The starting design is a 75-residue minibinder that lies across the strands of Exosporium protein C from Paenibacillus.

Target sequence, possibly one domain of the protein: MPYTTGAVYNPPTGSTHLDRIQISCLNDSIISPINLTLQIFHFRGASFTRVAVGETLFQLNPQQLVVQTYSVALADYYEVQINFYSAVDTIINIFALDAGGNILDRILQSELTNIDRLSIIST

Starting binder: MTLKEVEELISEKLKEKLSDPSGIKAQRVEQDGEPYYRVSFRDNDQGVLNTLFLPAEIVERPDFDLDDFFYGYKQ

In silico complex, binder last:
């Protein structure tokens, strides 16, 4: 079932500017693997259309944590879309960091919005 | 740059970040009228399939740094 952060503001340069996001994905099941798809988008410039930055398809083993890190420094807004194919026990947290590695923002799984489908990334 | 040159550059950078990157393929695409390199690869040790979309004008700069786009992943 797919979810999104929506478009998340990145303040202009300065002490509040976001450099990167860490997406932590935990499979809290003791027996079942899960499949995940992550998609990272930027919005910038006058168009403010989704620009794909990355897509990752992976499987988490039971009790496995994976943390993925993507730059958002060039984005005026960023967005993360996540598809949980059958995972009841999937736990997602997103941390936004400045260039020094300080956490400036976090998005909890409870703050994600359900969407009908992941955005289509043109090839 | 040629797609082969992009693949070689990204392969070099990925070996610094990932344990077993393989299958690196580049394609030139457009998003919102701007050119990008779509670069896909696997990390066999992690069972992961990744695709990155890198602005072509930045990849082609001599100071291109993959960390400006992708730091990798940890388990």
């Amino acid at each position: 079932m797919p979810y999104t952060t929506g478009a998340v503001y990145n303040p202009p340069t300065g002490s509040t500017h976001l450099d990167r996001i860490q997406i932590s994905c935990l499979n809290d099941s003791i027996i079942s693997p899960i499949n995940l798809t992550l998609q990272i988008f930027h919005f910038r410039g006058a168009s403010f259309t989704r620009v794909a930055v990355g897509e990752t398809l992976f499987q988490l083993n039971p009790q496995q944590l994976v943390v993925q890190t993507y730059s958002v420094a060039l984005a005026d807004y960023y967005e993360v879309q996540i598809n949980f194919y059958s995972a009841v026990d999937t736990i997602i947290n997103i941390f936004a960091l400045d260039a020094g590695g300080n956490i400036l923002d976090r998005i909890l799984q409870s703050e994600l919005t359900n969407i009908d489908r992941l955005s289509i990334i043109s090839t | 740059m040629t797609l082969k040159e992009v693949e070689e550059l990204i392969s070099e950078k990925l070996k610094e970040k990932l344990s077993d990157p393989s299958g690196i393929k580049a394609q030139r695409v457009e998003q919102d009228g701007e050119p990008y390199y779509r670069v896909s690869f696997r990390d066999n040790d992690q069972g992961v399939l990744n695709t990155l979309f890198l602005p072509a004008e930045i990849v082609e700069r001599p100071d291109f740094d993959l960390d400006d786009f992708f730091y990798g992943y940890k388990q």

Every structure and binding effect here, however plausible, is a prediction and not a measurement.

The binder's third strand pairs with the target through backbone hydrogen bonds, joining L49, T51 and F53 to target L57, E55 and V53. Its C-terminal loop does likewise, joining F69 and Y71 to target S71 and T69. Alongside, binder Q31, Y36 and F53 cover a nonpolar patch formed by target V51, A52 and V53. Each variant is compared with the baseline, the best design so far.

Q: What does Q31R, in the binder's first strand, do?

A: Computed binding goes down sharply. Glutamine rests against target V51 and A52 and hydrogen-bonds to the A52 backbone. With arginine, the binder has no reliable placement, perhaps because a long, charged side chain suits this patch poorly.

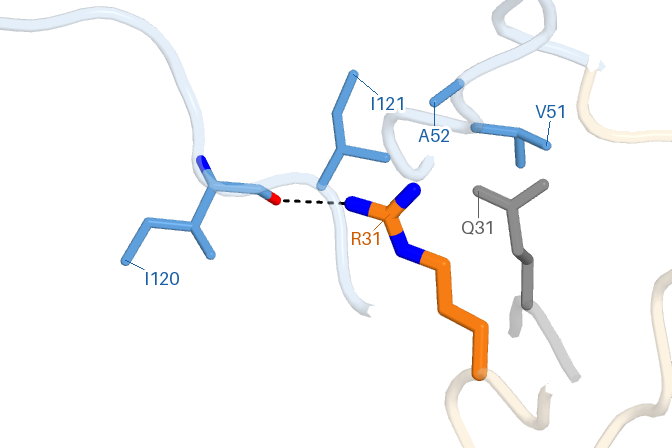
Q31R beside target V51, A52, I120 and I121, with the old side chain gray, the new one orange and target residues blue. Throughout, dashed lines are the polar contacts of just the one model drawn; some don't hold up in repeat predictions, and the text doesn't count them.

Q: How does Q31V fare at the same position?

A: It brings a large predicted loss, again with an uncertain binding arrangement. Valine is nonpolar but cannot make glutamine's side-chain hydrogen bond. Together, the two variants suggest that both reach and a neutral amide matter, and Q31 stays.

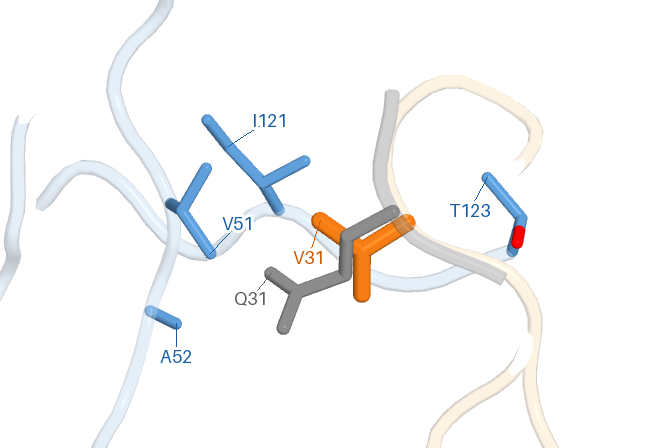
Q31V with target V51, A52, I121 and T123.

Q: What follows from L49T and F53L in the third strand, plus F69H in the C-terminal loop?

A: The modelled interface deteriorates badly, leaving no trustworthy geometry. In the baseline, F53 contacts target A52, V53 and I121, F69 contacts target L74, and L49 pairs through its backbone. Reduced nonpolar packing is a plausible cause, but no substitution can be singled out.

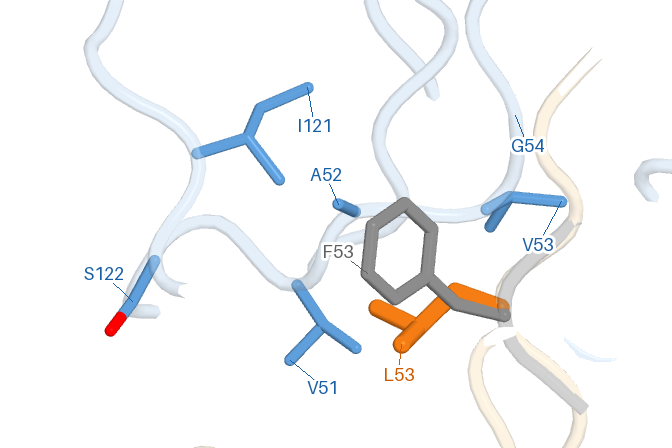
F53L laid onto the earlier design's pose, near target A52, V53 and I121.

Q: What about Y73E, near the binder's C-terminus?

A: Computed binding goes up, and this becomes the baseline. Tyrosine lies against target Q68, whereas glutamate only grazes V67 and Q68. Elsewhere, binder D32 gains packing with target T49 and binder V48 with T56, while F53 trades target I121 for I120 and binder V29 leaves T123. The benefit may come from this resettling, since the glutamate itself touches so little.

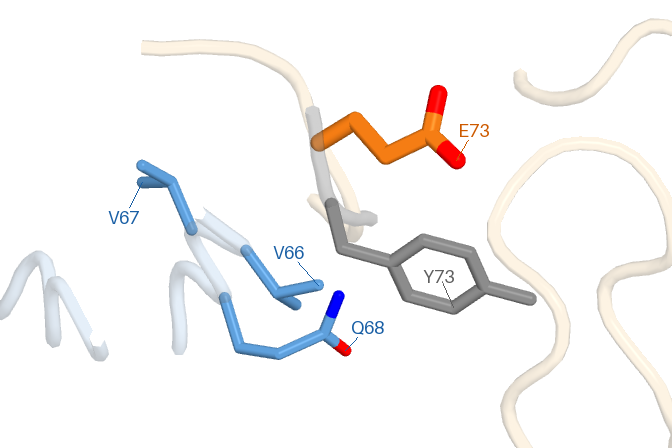
Y73E beside target V66, V67 and Q68.

Q: Does L49I, in the third strand, make a difference?

A: Computed binding is about level, so leucine stays. Both residues make the same backbone bond to target L57, which may explain the tolerance. A new hydrogen bond from binder N50 to target Y70 brings no evident advantage.

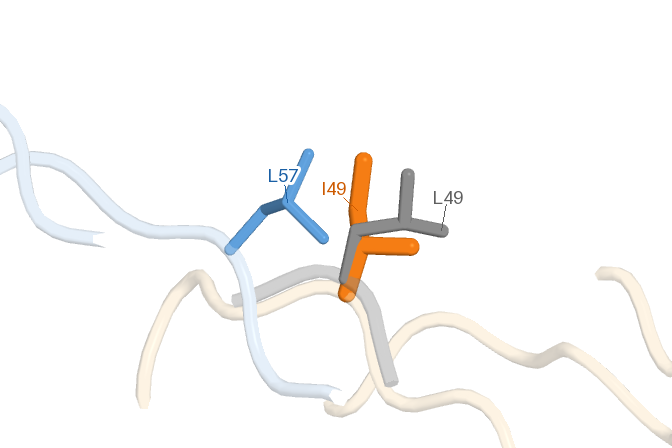
L49I next to target L57.

Q: How do Y36F in the second strand, N50Y in the third and G72S in the C-terminal loop act together?

A: There is no clear predicted change, and none is kept. F36 still covers target V51, Y50 replaces a hydrogen bond to target T56 with packing, and residue 72 remains peripheral. The binder shifts, gaining contact with target T123 but losing its hydrogen bond to target D19, so the changes may offset one another.

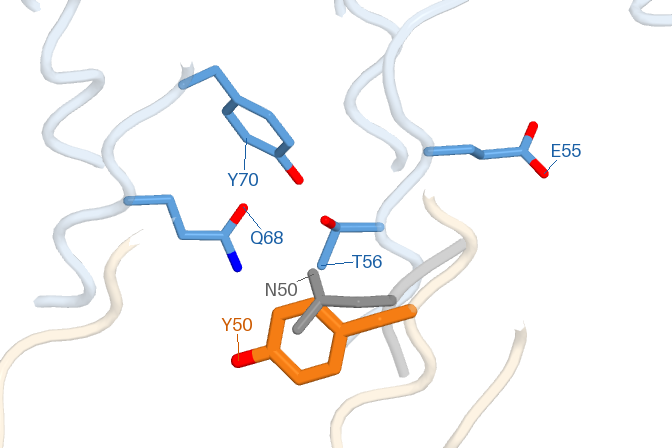
N50Y among target E55, T56, Q68 and Y70.

Q: What happens with the loop substitution Q46Y plus T51L and L52S in the third strand?

A: The result is a predicted loss. Y46 turns a glancing contact with target Q68 into packing and a hydrogen bond, L51 adds packing against target E55, and S52 no longer reaches target Y70. The binder shifts, and V48 loses its packing against target T56 and F58, which may outweigh the additions.

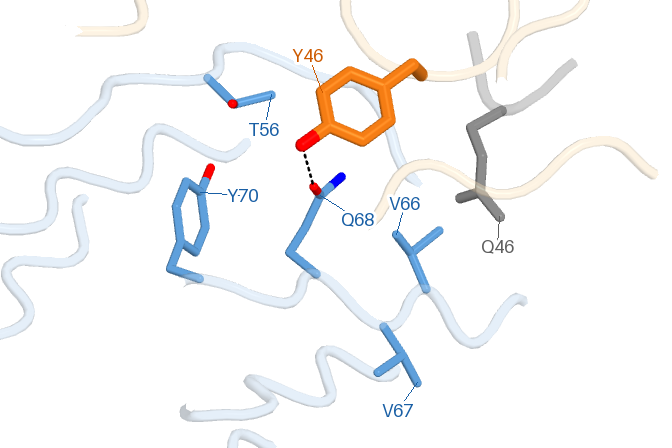
Q46Y near target V66, V67, Q68 and Y70.

Q: And D32N, in the loop after the first strand?

A: The modelled interface improves, and N32 joins E73 in the baseline. Aspartate both touches and hydrogen-bonds to target T49, while asparagine keeps only the packing. The contacts do not explain the gain, though a neutral amide may be easier than a charge to shield from water.

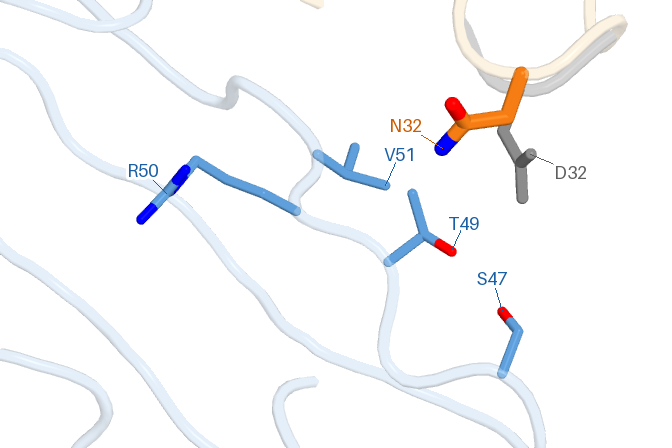
D32N with target S47, T49, R50 and V51.

Q: What is the effect of E57D, in the binder's second helix?

A: Computed binding holds steady, and the baseline stands. Neither residue has a lasting contact with the target, and the charge is conserved.

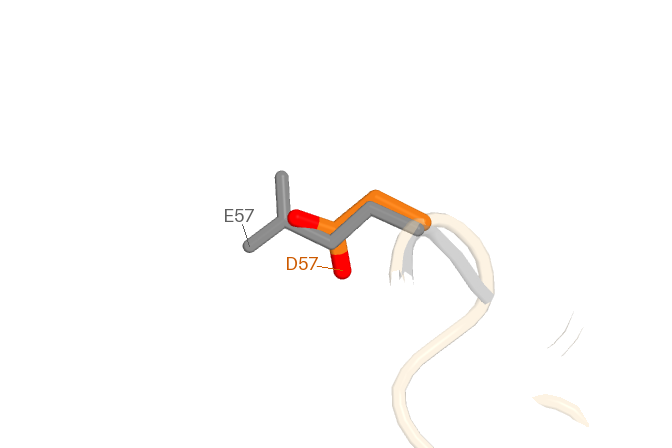
E57D, with no target residue close enough to be drawn.

Q: How does the binder respond to L49Y, F53V and F69N?

A: Computed binding goes far down. Y49 adds packing against target L57, but binder V53 lacks phenylalanine's contact with target I120, and N69 loses both target L74 and the backbone bond to S71. Nearby, binder D68 and Y71 also lose hydrogen bonds. New contacts, including a salt bridge from binder R38 to target E55, apparently cannot compensate.

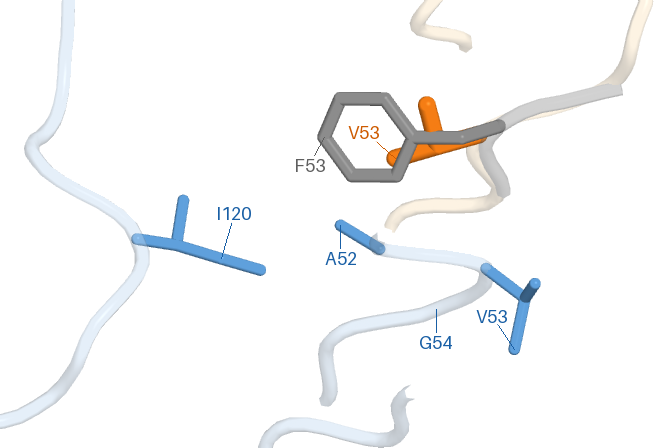
F53V beside target A52, V53, G54 and I120.

Q: What does L52I do in the third strand?

A: The modelled interface deteriorates. Leucine lightly touches target V53, G54 and Y70, while isoleucine misses Y70. That small difference is an incomplete explanation, though branching next to the backbone may also fit less well here.

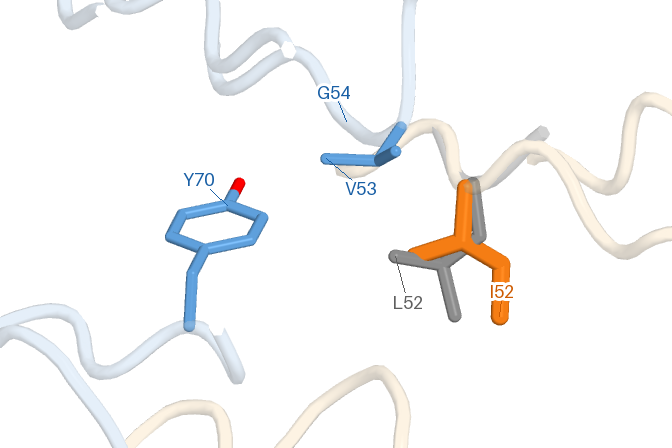
L52I with target V53, G54 and Y70.

Q: How does F69A, in the C-terminal loop, turn out?

A: It gives a predicted loss. Alanine loses both the packing against target L74 and the backbone bond to target S71. A large side chain probably helps hold this loop where its backbone can pair.

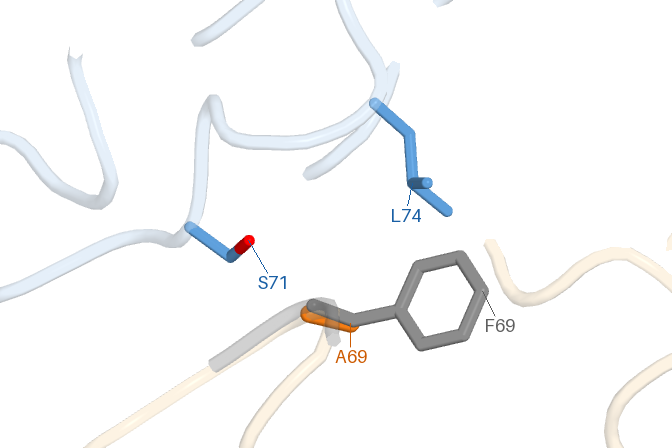
F69A near target S71 and L74.

Q: What about V48F and N50T in the third strand, together with F69L?

A: Predicted binding is essentially unchanged, so these are not carried forward. F48 keeps target F58 and exchanges T56 for V66, while T50 preserves the hydrogen bond to target T56. L69 loses target L74 but, unlike alanine, retains the backbone bond to S71. Added packing between binder L52 and target Y70 may help even things out.

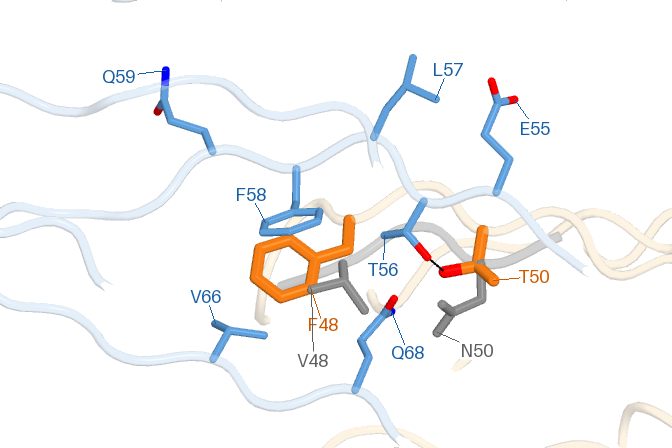
V48F and N50T among target T56, F58, V66 and Q68.

Q: What comes of the adjacent third-strand substitutions T51E, L52R and F53Y?

A: Computed binding goes down. The strand stays paired, but E51 puts a negative charge near target E55, and Y53 loses target I120. R52 reaches further than leucine, engaging target Y70 and the T69 backbone, while the binder's C-terminal loop loses contacts with target S71, Y70 and D19. Charge repulsion and a disturbed loop could both contribute.

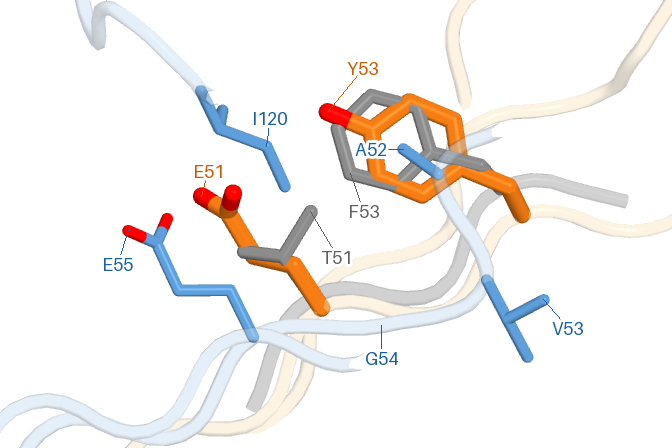
F53Y and T51E beside target A52, V53, E55 and I120.

Q: What does F53M do on its own?

A: The predicted loss is large. Methionine keeps the backbone bond and the contacts with target A52 and V53, but meets I121 instead of I120, and binder Q31 loses its packing against target V51. These modest changes hardly account for the drop, which suggests that the flat ring's shape matters.

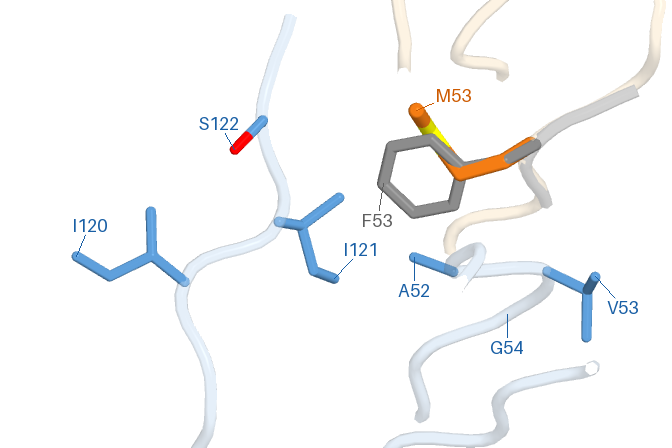
F53M with target A52, V53, I120 and I121.

Q: How do I10M in the first helix, L49I and F69Y fare together?

A: They yield a predicted gain and enter the baseline. Residue 10 has no steady target contact either way, I49 keeps the backbone bond to target L57, and Y69 preserves phenylalanine's contacts with target S71 and L74. L49I alone is neutral on an earlier baseline, but the unchanged contacts do not reveal which substitution helps.

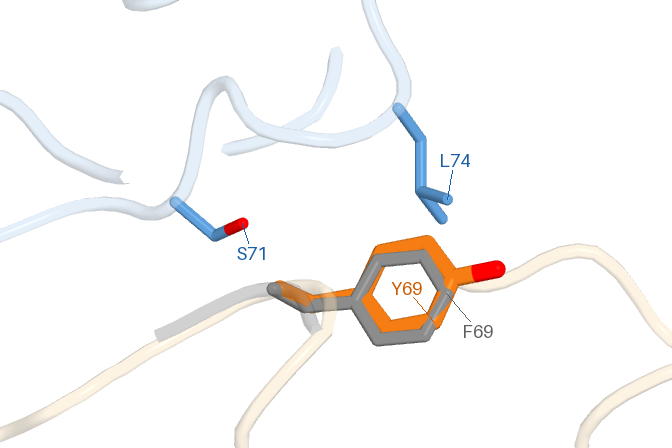
F69Y next to target S71 and L74.

The best design overall carries I10M, D32N, L49I, F69Y and Y73E. Its computed binding is far above the start, and its interface is confidently modelled.

Final binder: MTLKEVEELMSEKLKEKLSDPSGIKAQRVEQNGEPYYRVSFRDNDQGVINTLFLPAEIVERPDFDLDDYFYGEKQ

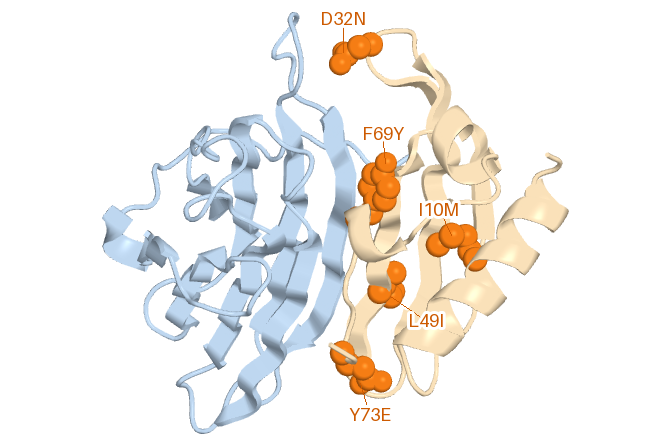
The whole final complex, with the target pale blue, the binder pale orange and the side chains that differ from the start as orange spheres.

For this target, the predictions favor a binder that pairs its backbone in two places: residues 49, 51 and 53 along target V53 to L57, and residues 69 and 71 along target T69 to S71. They favor glutamine at binder position 31 and phenylalanine at 53 over the nonpolar patch, leucine at 52, and neutral asparagine over aspartate at 32. Binder position 69 suits a bulky residue, with an aromatic ring reaching target L74, while 73 does better with glutamate than tyrosine. There appears to be more freedom at 36, 48, 49 and 50.

The predictions argue against replacing binder Q31 or F53 and against shrinking residue 69 to alanine. More tentatively, they discourage a negative charge beside target E55, and new contacts that come at the expense of the C-terminal loop's backbone pairing.